# Substitutions in a nanobody against a stress-response A/B barrel protein

The target was a bacterial stress-response A/B barrel domain-containing protein.

Target sequence: MPQVHHMVLLKFKQDVNDAMIAEVLQAVEQLKHSIPGIDYCSSGAYSSPEGFNKGFTHGFLTTFESAAARDRYLPHPKHEIVKNALFALLEDAVAFDFVAD

Starting nanobody, numbered sequentially: EVQLVESGGGVVQPGGSLRLSCAASGFTGDILMEYWYRQAAGIERELIASILPSGGTVYVDSVKGRFTISRDNSENTMYLQMNSLRAEDTGLYYCARLDLDTSPRPSLLPYWGQGTLVTVSS

Predicted structure:
């Protein structure tokens, strides 16, 4: 079963500070300890000198062991709690999933 | 044993105010998030306000400017000040928290209370 990469780019509302961002991203990263089927999760601030981020300042990458694992994760109650708190801070987001070769 | 106990619900007329309290006891983990849900009859619970460990607050649009979430760490109590109440605010209000328990290993632990009823009627 091939892995699935779940990439999310984040643009926060103007009044959201760095401490709030760090706190909500910690909760996103901790989902790997509570929901089965997550092989990897990391988050961070945009750091490239190229500047092609289109105003998205942060992101996270979650890698699932399979598409089925990703499909069980998305409606999971713990994911919904964290997602709702994160989305209340966002101006915009891009989610992009793809199957690993 | 961990517990969240809501209080402060009641009957109020439109335009009135209520202050809800959420007393926490028995918790050993670190707080990642604290929040209030509400549930109107026949509808799913909706998250309406959150407070983060840094003191940062988050609100859904329907309550922003009218409700204020706060925390008193010395009393281990979270509050929801509800002003300018409307009929559509009627519902069962739950407090909740998401903890990071680091012993023996990191895990996310959600908890919620049993709710306190708010009725806004003329």
């Amino acid at each position: 079963m091939p892995q699935v990469h779940h990439m999310v780019l984040l643009k926060f509302k103007q009044d959201v500070n760095d401490a709030m961002i760090a706190e909500v991203l910690q909760a996103v990263e901790q989902l790997k300890h509570s929901i089965p089927g997550i092989d990897y999760c990391s988050s961070g601030a945009y750091s490239s000198p190229e500047g092609f981020n289109k105003g998205f300042t942060h992101g996270f990458l979650t890698t699932f062991e399979s598409a089925a694992a990703r499909d069980r994760y998305l409606p999971h109650p713990k994911h919904e709690i964290v997602k709702n708190a994160l989305f209340a801070l966002l101006e915009d987001a891009v989610a992009f999933d793809f199957v690993a070769d | 044993e961990v517990q969240l106990v809501e209080s402060g619900g009641g009957v109020v007329q439109p335009g009135g105010s209520l202050r809800l309290s959420c007393a926490a006891s028995g918790f050993t983990g670190d707080i990642l998030m604290e929040y209030w849900y509400r549930q109107a009859a026949g509808i799913e619970r909706e998250l309406i306000a959150s407070i983060l460990p840094s003191g940062g607050t988050v609100y859904v649009d329907s309550v922003k400017g009218r409700f204020t979430i706060s925390r008193d760490n010395s009393e281990n109590t979270m509050y929801l000040q509800m002003n300018s109440l409307r009929a559509e605010d009627t519902g069962l209000y739950y407090c909740a928290r998401l903890d990071l328990d680091t012993s023996p290993r990191p895990s996310l632990l959600p908890y919620w209370g049993q709710g306190t009823l708010v009725t806004v009627s003329s």

Structures and changes in binding were all predicted by computer, not measured in the lab.

## Mutant 1: M to V at position 33, S to Y at 54, P to E at 110

In the starting binder, the first template, M33 (CDR1) packed against target A85, S54 (CDR2) hydrogen-bonded to target E23, and P110 (CDR3) rested on target K78. The predicted verdict on these substitutions was reduced binding, so none was kept.

The binder shifted. Its V33 touched target I81 and A85, E110 stayed against K78, and Y54 lay on M20 without the bonds to E23. Losing those bonds was one plausible cost.

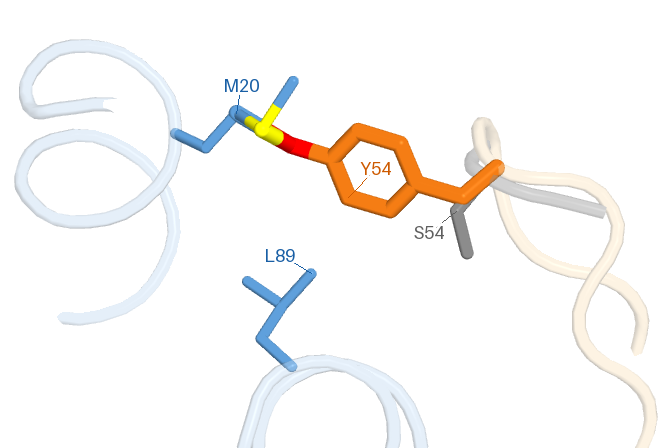
S to Y at position 54 near target M20 and L89, with the old side chain gray, the new one orange and target residues blue. Here and below, any dashes link polar atoms that lie close in one sampled model; the discussion ignores those that don't recur across predictions.

## Mutant 2: T to Y at position 57, P to A at 106, L to Y at 108

Binder T57 grazed target M20, and P106 lay on target H33. Binder L108 packed against target Q30, L31 and S34, with backbone hydrogen bonds to S34 and K78. The modelled effect on target engagement was a large reduction, and the template stayed.

No reliable pose emerged. Tyrosine may have been too bulky for the leucine's niche, although that substitution was not isolated.

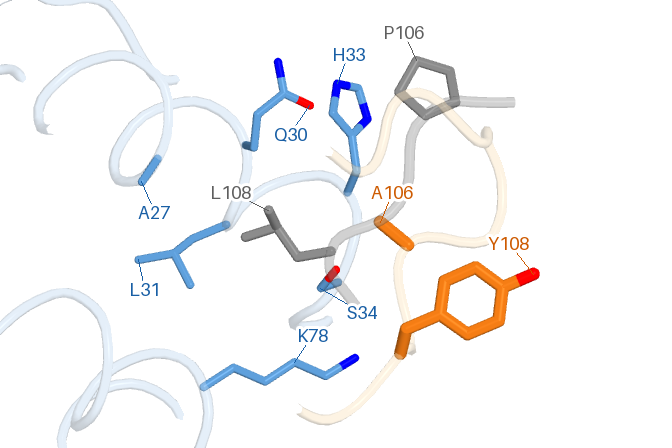
L to Y at position 108 and P to A at 106, near target Q30, L31, H33 and S34.

## Mutant 3: L to Y at position 100, P to Y at 106

Tyrosines replaced two CDR3 residues, L100 against target Q30 and P106 against target H33. With both in place, predicted engagement was worse than the template's, and they were dropped.

The binder could not be placed with confidence. Two large rings may have crowded this stretch of target helix.

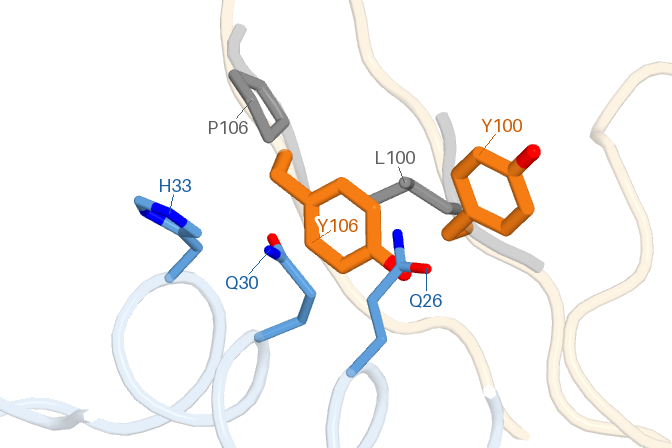
L to Y at position 100 and P to Y at 106, near target Q26, Q30 and H33.

## Mutant 4: G to E at position 56, S to H at 107

Binder G56 (CDR2) only brushed target M20, as S107 (CDR3) did target H33 and S34. For predicted binding, the pair was strongly detrimental and was discarded.

There was no dependable pose to explain the loss. In general, small residues can matter by permitting a turn or leaving room.

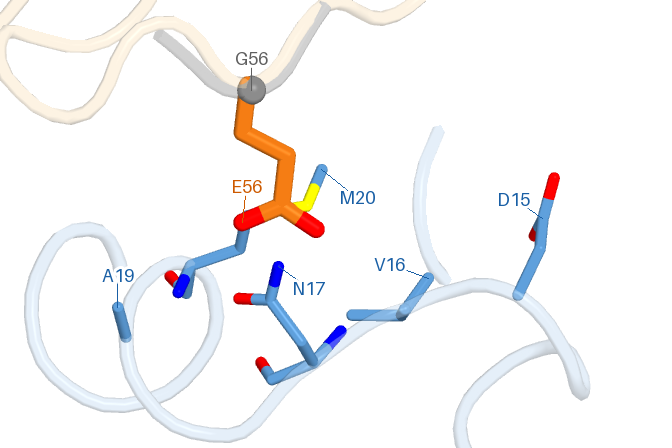
G to E at position 56, near target D15, N17 and M20.

## Mutant 5: P to R at position 53, P to G at 106, S to T at 107

Binder P53 (CDR2) rested on target E23 and P106 on target H33, while S107 skimmed H33 and S34. After these substitutions, the binder was expected to bind about as before, so the template stood.

Binder R53 made a backbone hydrogen bond to target E23, while G106 and T107 touched the target only lightly. New packing of binder R105 on target H33, and of L98 and P110 on target I81, may have offset the lost proline contacts.

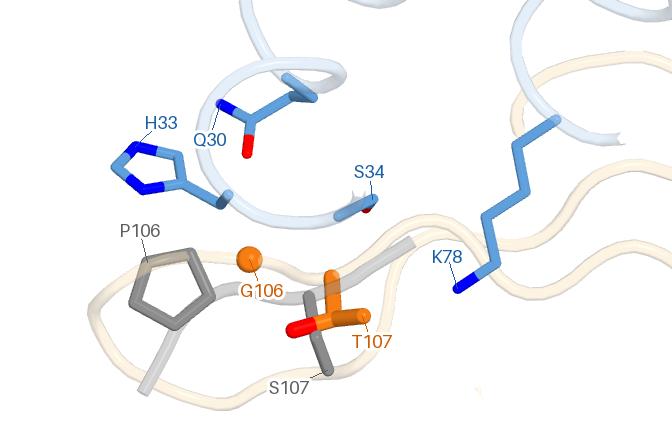
P to G at position 106 and S to T at 107, near target Q30, H33, S34 and K78.

## Mutant 6: L to Q at position 100, P to L at 106

Binder L100, on target Q30, became polar, and P106, on target H33, became larger. The computed verdict was greatly reduced binding, and neither substitution was kept.

The pose was uncertain. Since glycine had been tolerated at 106, added bulk there or polarity at 100 seemed likelier causes than the loss of proline itself.

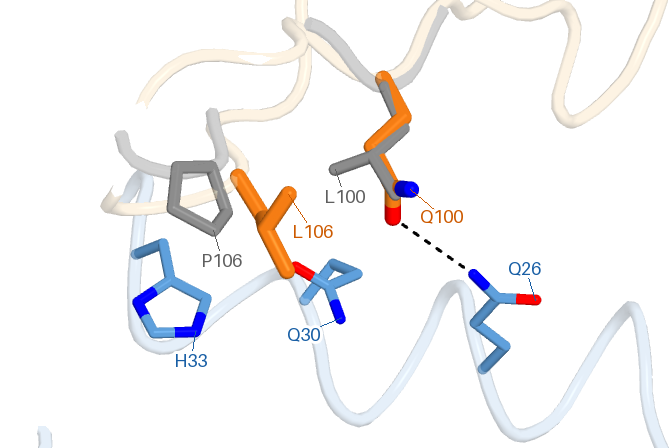
L to Q at position 100 and P to L at 106, near target Q26, Q30 and H33.

## Mutant 7: S to Y at position 54

Only binder S54, the hydrogen-bond partner of target E23, was changed. Its replacement cut predicted engagement far below that of the template, which was retained.

No trustworthy pose was found. Tyrosine also has a hydroxyl, but probably held it too far from the backbone to stand in for serine. Why the same substitution cost less in mutant 1 remained unclear.

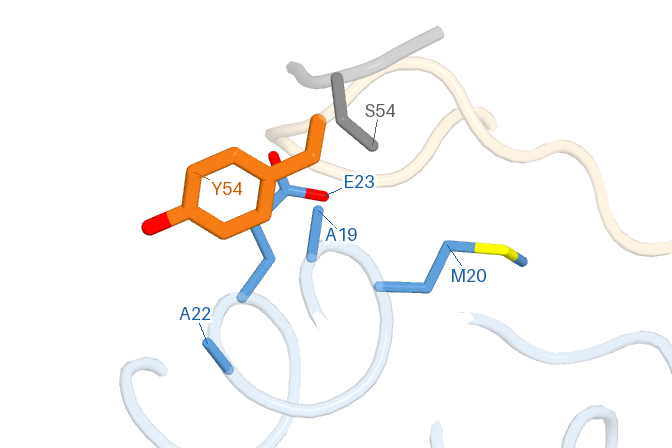
S to Y at position 54, near target A19, M20 and E23.

## Mutant 8: P to N at position 53, T to Y at 57

In CDR2, P53 had packed against target E23 and T57 had grazed target M20. With asparagine and tyrosine in place, the target was predicted to be engaged less well, and the template stayed.

The binder's placement was unresolved. Tyrosine at 57 had also appeared in mutant 2, but neither mutant isolated its effect.

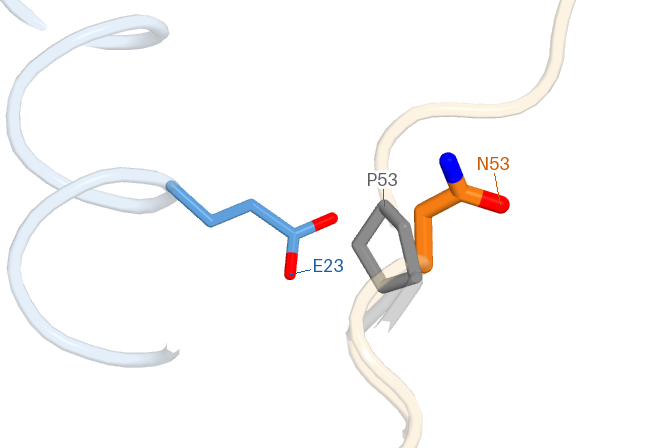
P to N at position 53, near target E23.

## Mutant 9: P to Y at position 53, L to M at 98

Binder P53 lay on target E23, and L98 (CDR3) lightly touched target I81 and V82. For modelled binding, these substitutions were severely detrimental and were set aside.

Without a credible pose, contacts offered no explanation. Proline at 53 did not seem essential, given the arginine tolerated in mutant 5.

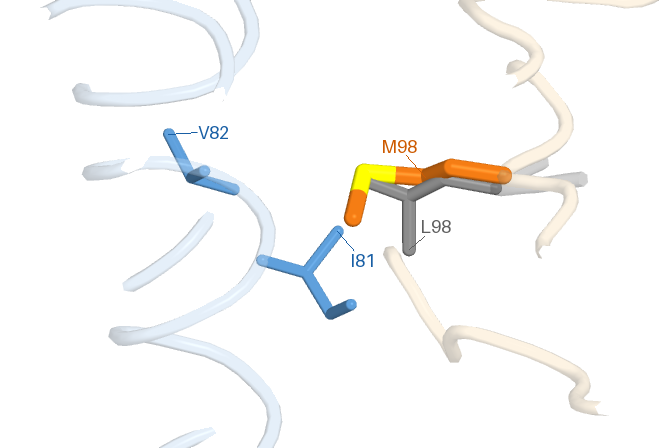
L to M at position 98, near target I81 and V82.

## Mutant 10: Y to I at position 35, S to N at 54

Binder Y35 (CDR1) packed against target I81, and S54 bonded to target E23. After both were replaced, the binder was expected to bind much more loosely, so the template was unchanged.

The model gave no reliable contacts. Even a modest polar side chain at 54 may have upset the hydrogen-bond geometry, though isoleucine at 35 could have contributed.

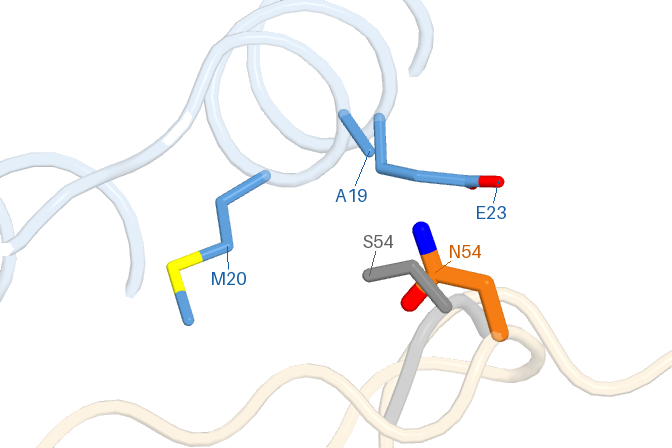
S to N at position 54, near target A19, M20 and E23.

## Mutant 11: S to H at position 54, L to Q at 100

Histidine replaced the binder serine bonded to target E23, and glutamine the leucine on target Q30. The predicted verdict was sharply reduced binding, and both were dropped.

No convincing pose resulted. Every mutant lacking S54 had lost ground, but so had both carrying Q100, so the blame could not be assigned.

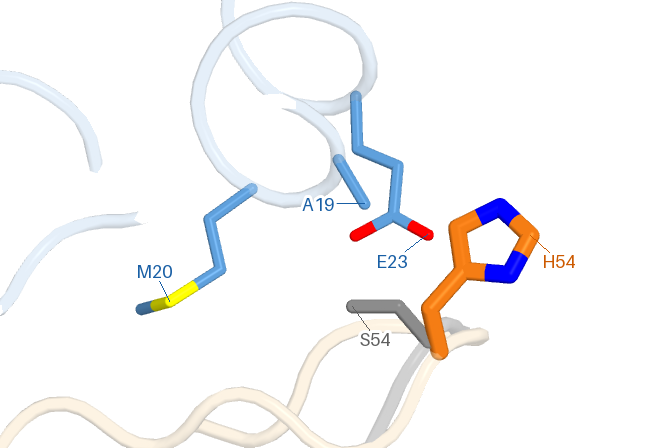
S to H at position 54, near target A19, M20 and E23.

## Mutant 12: M to I at position 33, L to F at 52

Binder M33 (CDR1) touched target A85, and L52 (CDR2) touched target M20. The computed effect of these hydrophobic substitutions was improved engagement, and the mutant became the template.

Binder I33 kept the A85 contact, while F52 reached target M20, E23 and L89. Binder L98 and P110 also gained packing on target I81. The broad ring plausibly covered the nonpolar surface more fully, although its share could not be separated from that of I33.

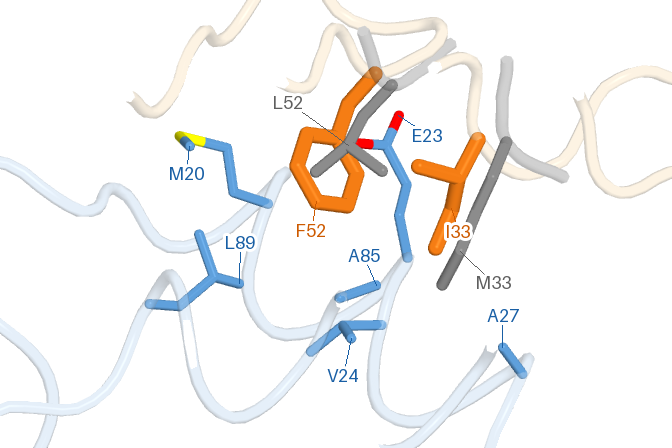
M to I at position 33 and L to F at 52, near target M20, E23, A85 and L89.

## Mutant 13: R to G at position 105, P to G at 106

In CDR3, R105 skimmed target H33 and P106 packed against it. With two glycines in place, the target was predicted to be engaged about as well as by the template, which was kept.

Both glycines brushed H33, and G106 also grazed target Q30. The original side chains apparently contributed little.

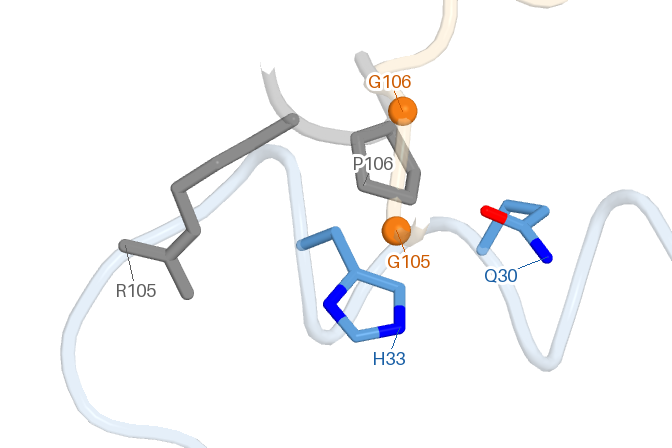
R to G at position 105 and P to G at 106, near target Q30 and H33.

## Mutant 14: F to I at position 52, P to A at 53, V to I at 58

In CDR2, F52 contacted target M20, E23 and L89, P53 met E23, and V58 lay on A88 and L89. For predicted binding, the three substitutions were highly detrimental and were not adopted.

The complex could not be modelled confidently. Loss of the aromatic ring was a reasonable suspect given mutant 12, but the other substitutions may also have hurt.

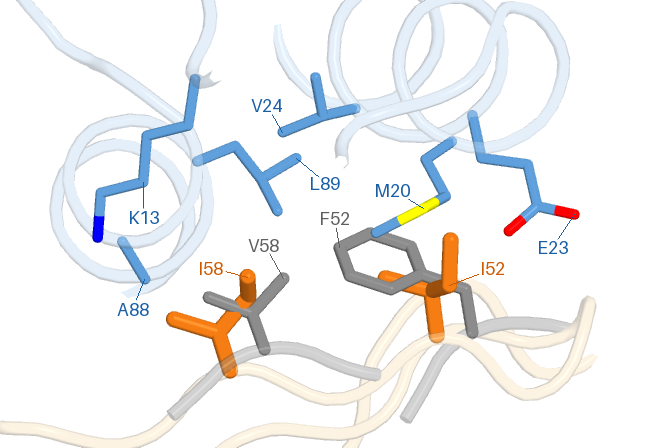
F to I at position 52 and V to I at 58, near target M20, E23, A88 and L89.

## Mutant 15: P to G at position 106, S to G at 107

Binder P106 rested on target H33, and S107 grazed target S34 and K78. After both became glycine, the binder was expected to bind much as before, and the template stood.

Binder G106 just reached target H33, and G107 target S34. This part of CDR3 seemed to tolerate losing side chains better than gaining large ones.

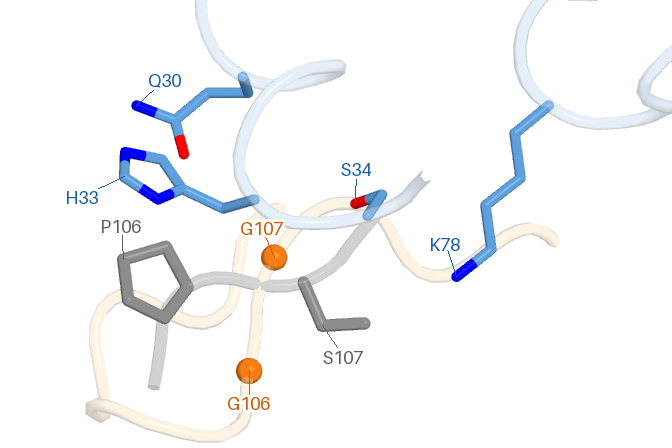
P to G at position 106 and S to G at 107, near target H33, S34 and K78.

## Mutant 16: P to L at position 110

In the template's CDR3, P110 packed against target K78 and I81. The predicted verdict on leucine was greatly improved binding, and this mutant became the template.

Binder L110 kept both contacts and added target P77. Elsewhere, binder Y35 gained a hydrogen bond to the backbone of target I81, and framework Y37 packed on I81 and hydrogen-bonded to target N84. Here a single substitution earned the credit, probably because the longer nonpolar side chain covered more helix and helped seat the neighbouring binder surface.

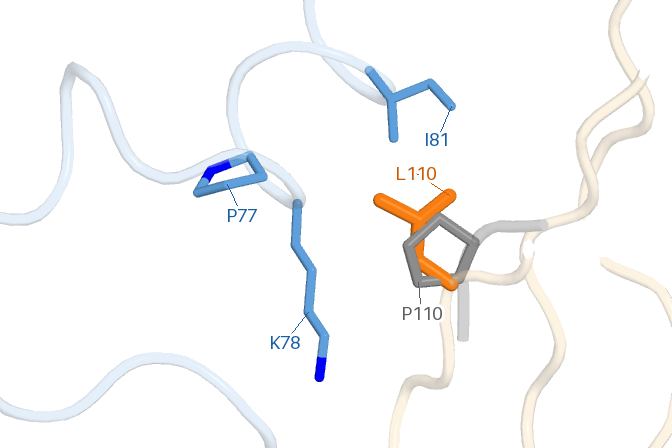
P to L at position 110, near target P77, K78 and I81.

## Mutant 17: Y to N at position 35, V to A at 58, R to G at 105

Binder Y35 packed against target I81 and A85 and bonded to the I81 backbone. Binder V58 lay on target A88 and L89, and R105 had no consistent partner. The modelled effect of shrinking all three was improved engagement, giving a new template.

Binder N35 only brushed I81 and A85, A58 kept valine's partners, and G105 remained free. Binder I33 gained target V82, while L32 lost target Q26. These contacts did not readily explain the gain, and no single substitution could be credited.

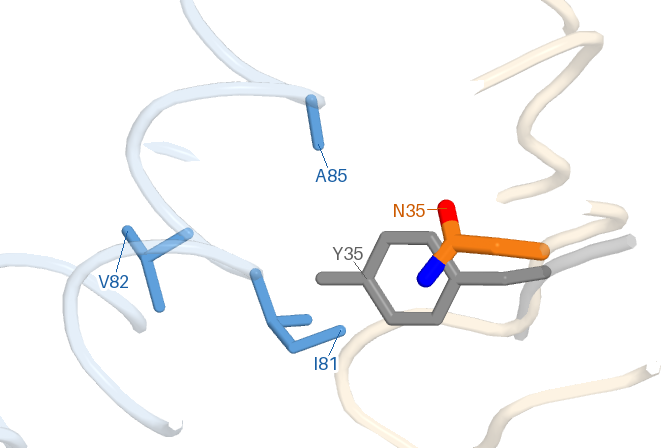
Y to N at position 35, near target I81, V82 and A85.

## Mutant 18: L to Y at position 100

Binder L100, in CDR3, lay against target Q30. With tyrosine in place, predicted engagement was comparable to the template's, so leucine stayed.

Binder Y100 packed on the same glutamine and found no additional partner. This suggested that tyrosine at 106 had been the liability in mutant 3, although the templates differed.

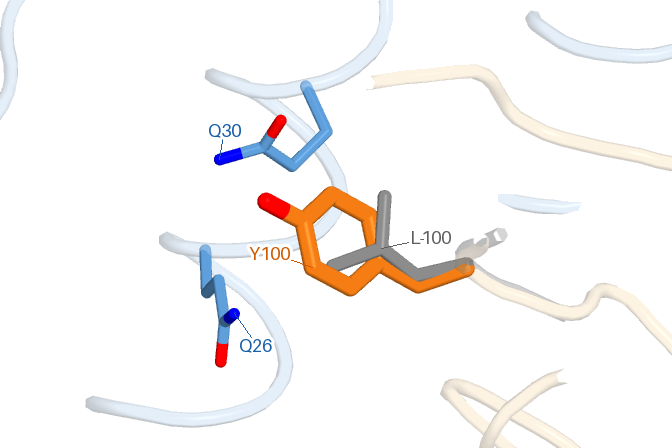
L to Y at position 100, near target Q26 and Q30.

## The resulting design and the target's preferences

Mutant 17 was the best overall, with a confidently modelled interface and far better predicted binding than the start. It carried forward I33, N35, F52, A58, G105 and L110.

Final sequence: EVQLVESGGGVVQPGGSLRLSCAASGFTGDILIENWYRQAAGIERELIASIFPSGGTAYVDSVKGRFTISRDNSENTMYLQMNSLRAEDTGLYYCARLDLDTSPGPSLLLYWGQGTLVTVSS

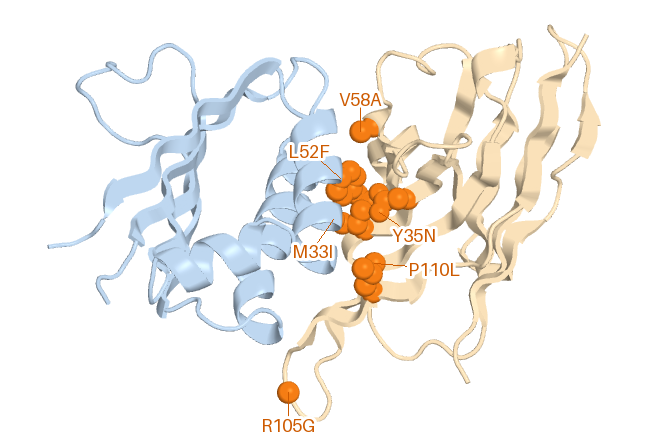
The whole final complex, with the target pale blue, the binder pale orange and side chains that differ from the start as orange spheres.

The predictions favored nonpolar coverage of the target's helices. The clearest case was binder L110 against target P77, K78 and I81. Aromatic F52, finally on target M20, E23, V24 and L89, was favored together with I33 on target V82 and A85. Binder Y37, L98 and W112 also gathered around target I81, and L108 lay on target Q30 and L31, though none of these was tested alone.

Among polar contacts, the predictions favored a small serine at binder position 54, hydrogen-bonded to target E23. Position 100 accepted leucine or tyrosine, N35 and A58 served well in combination, and positions 105 to 107 tolerated glycine.

Above all, the predictions argued against replacing S54. On the weaker evidence of combined substitutions, they also disfavored removing the ring at 52, glutamine at 100, tyrosine at 108, and large side chains at 56, 57, 106 and 107.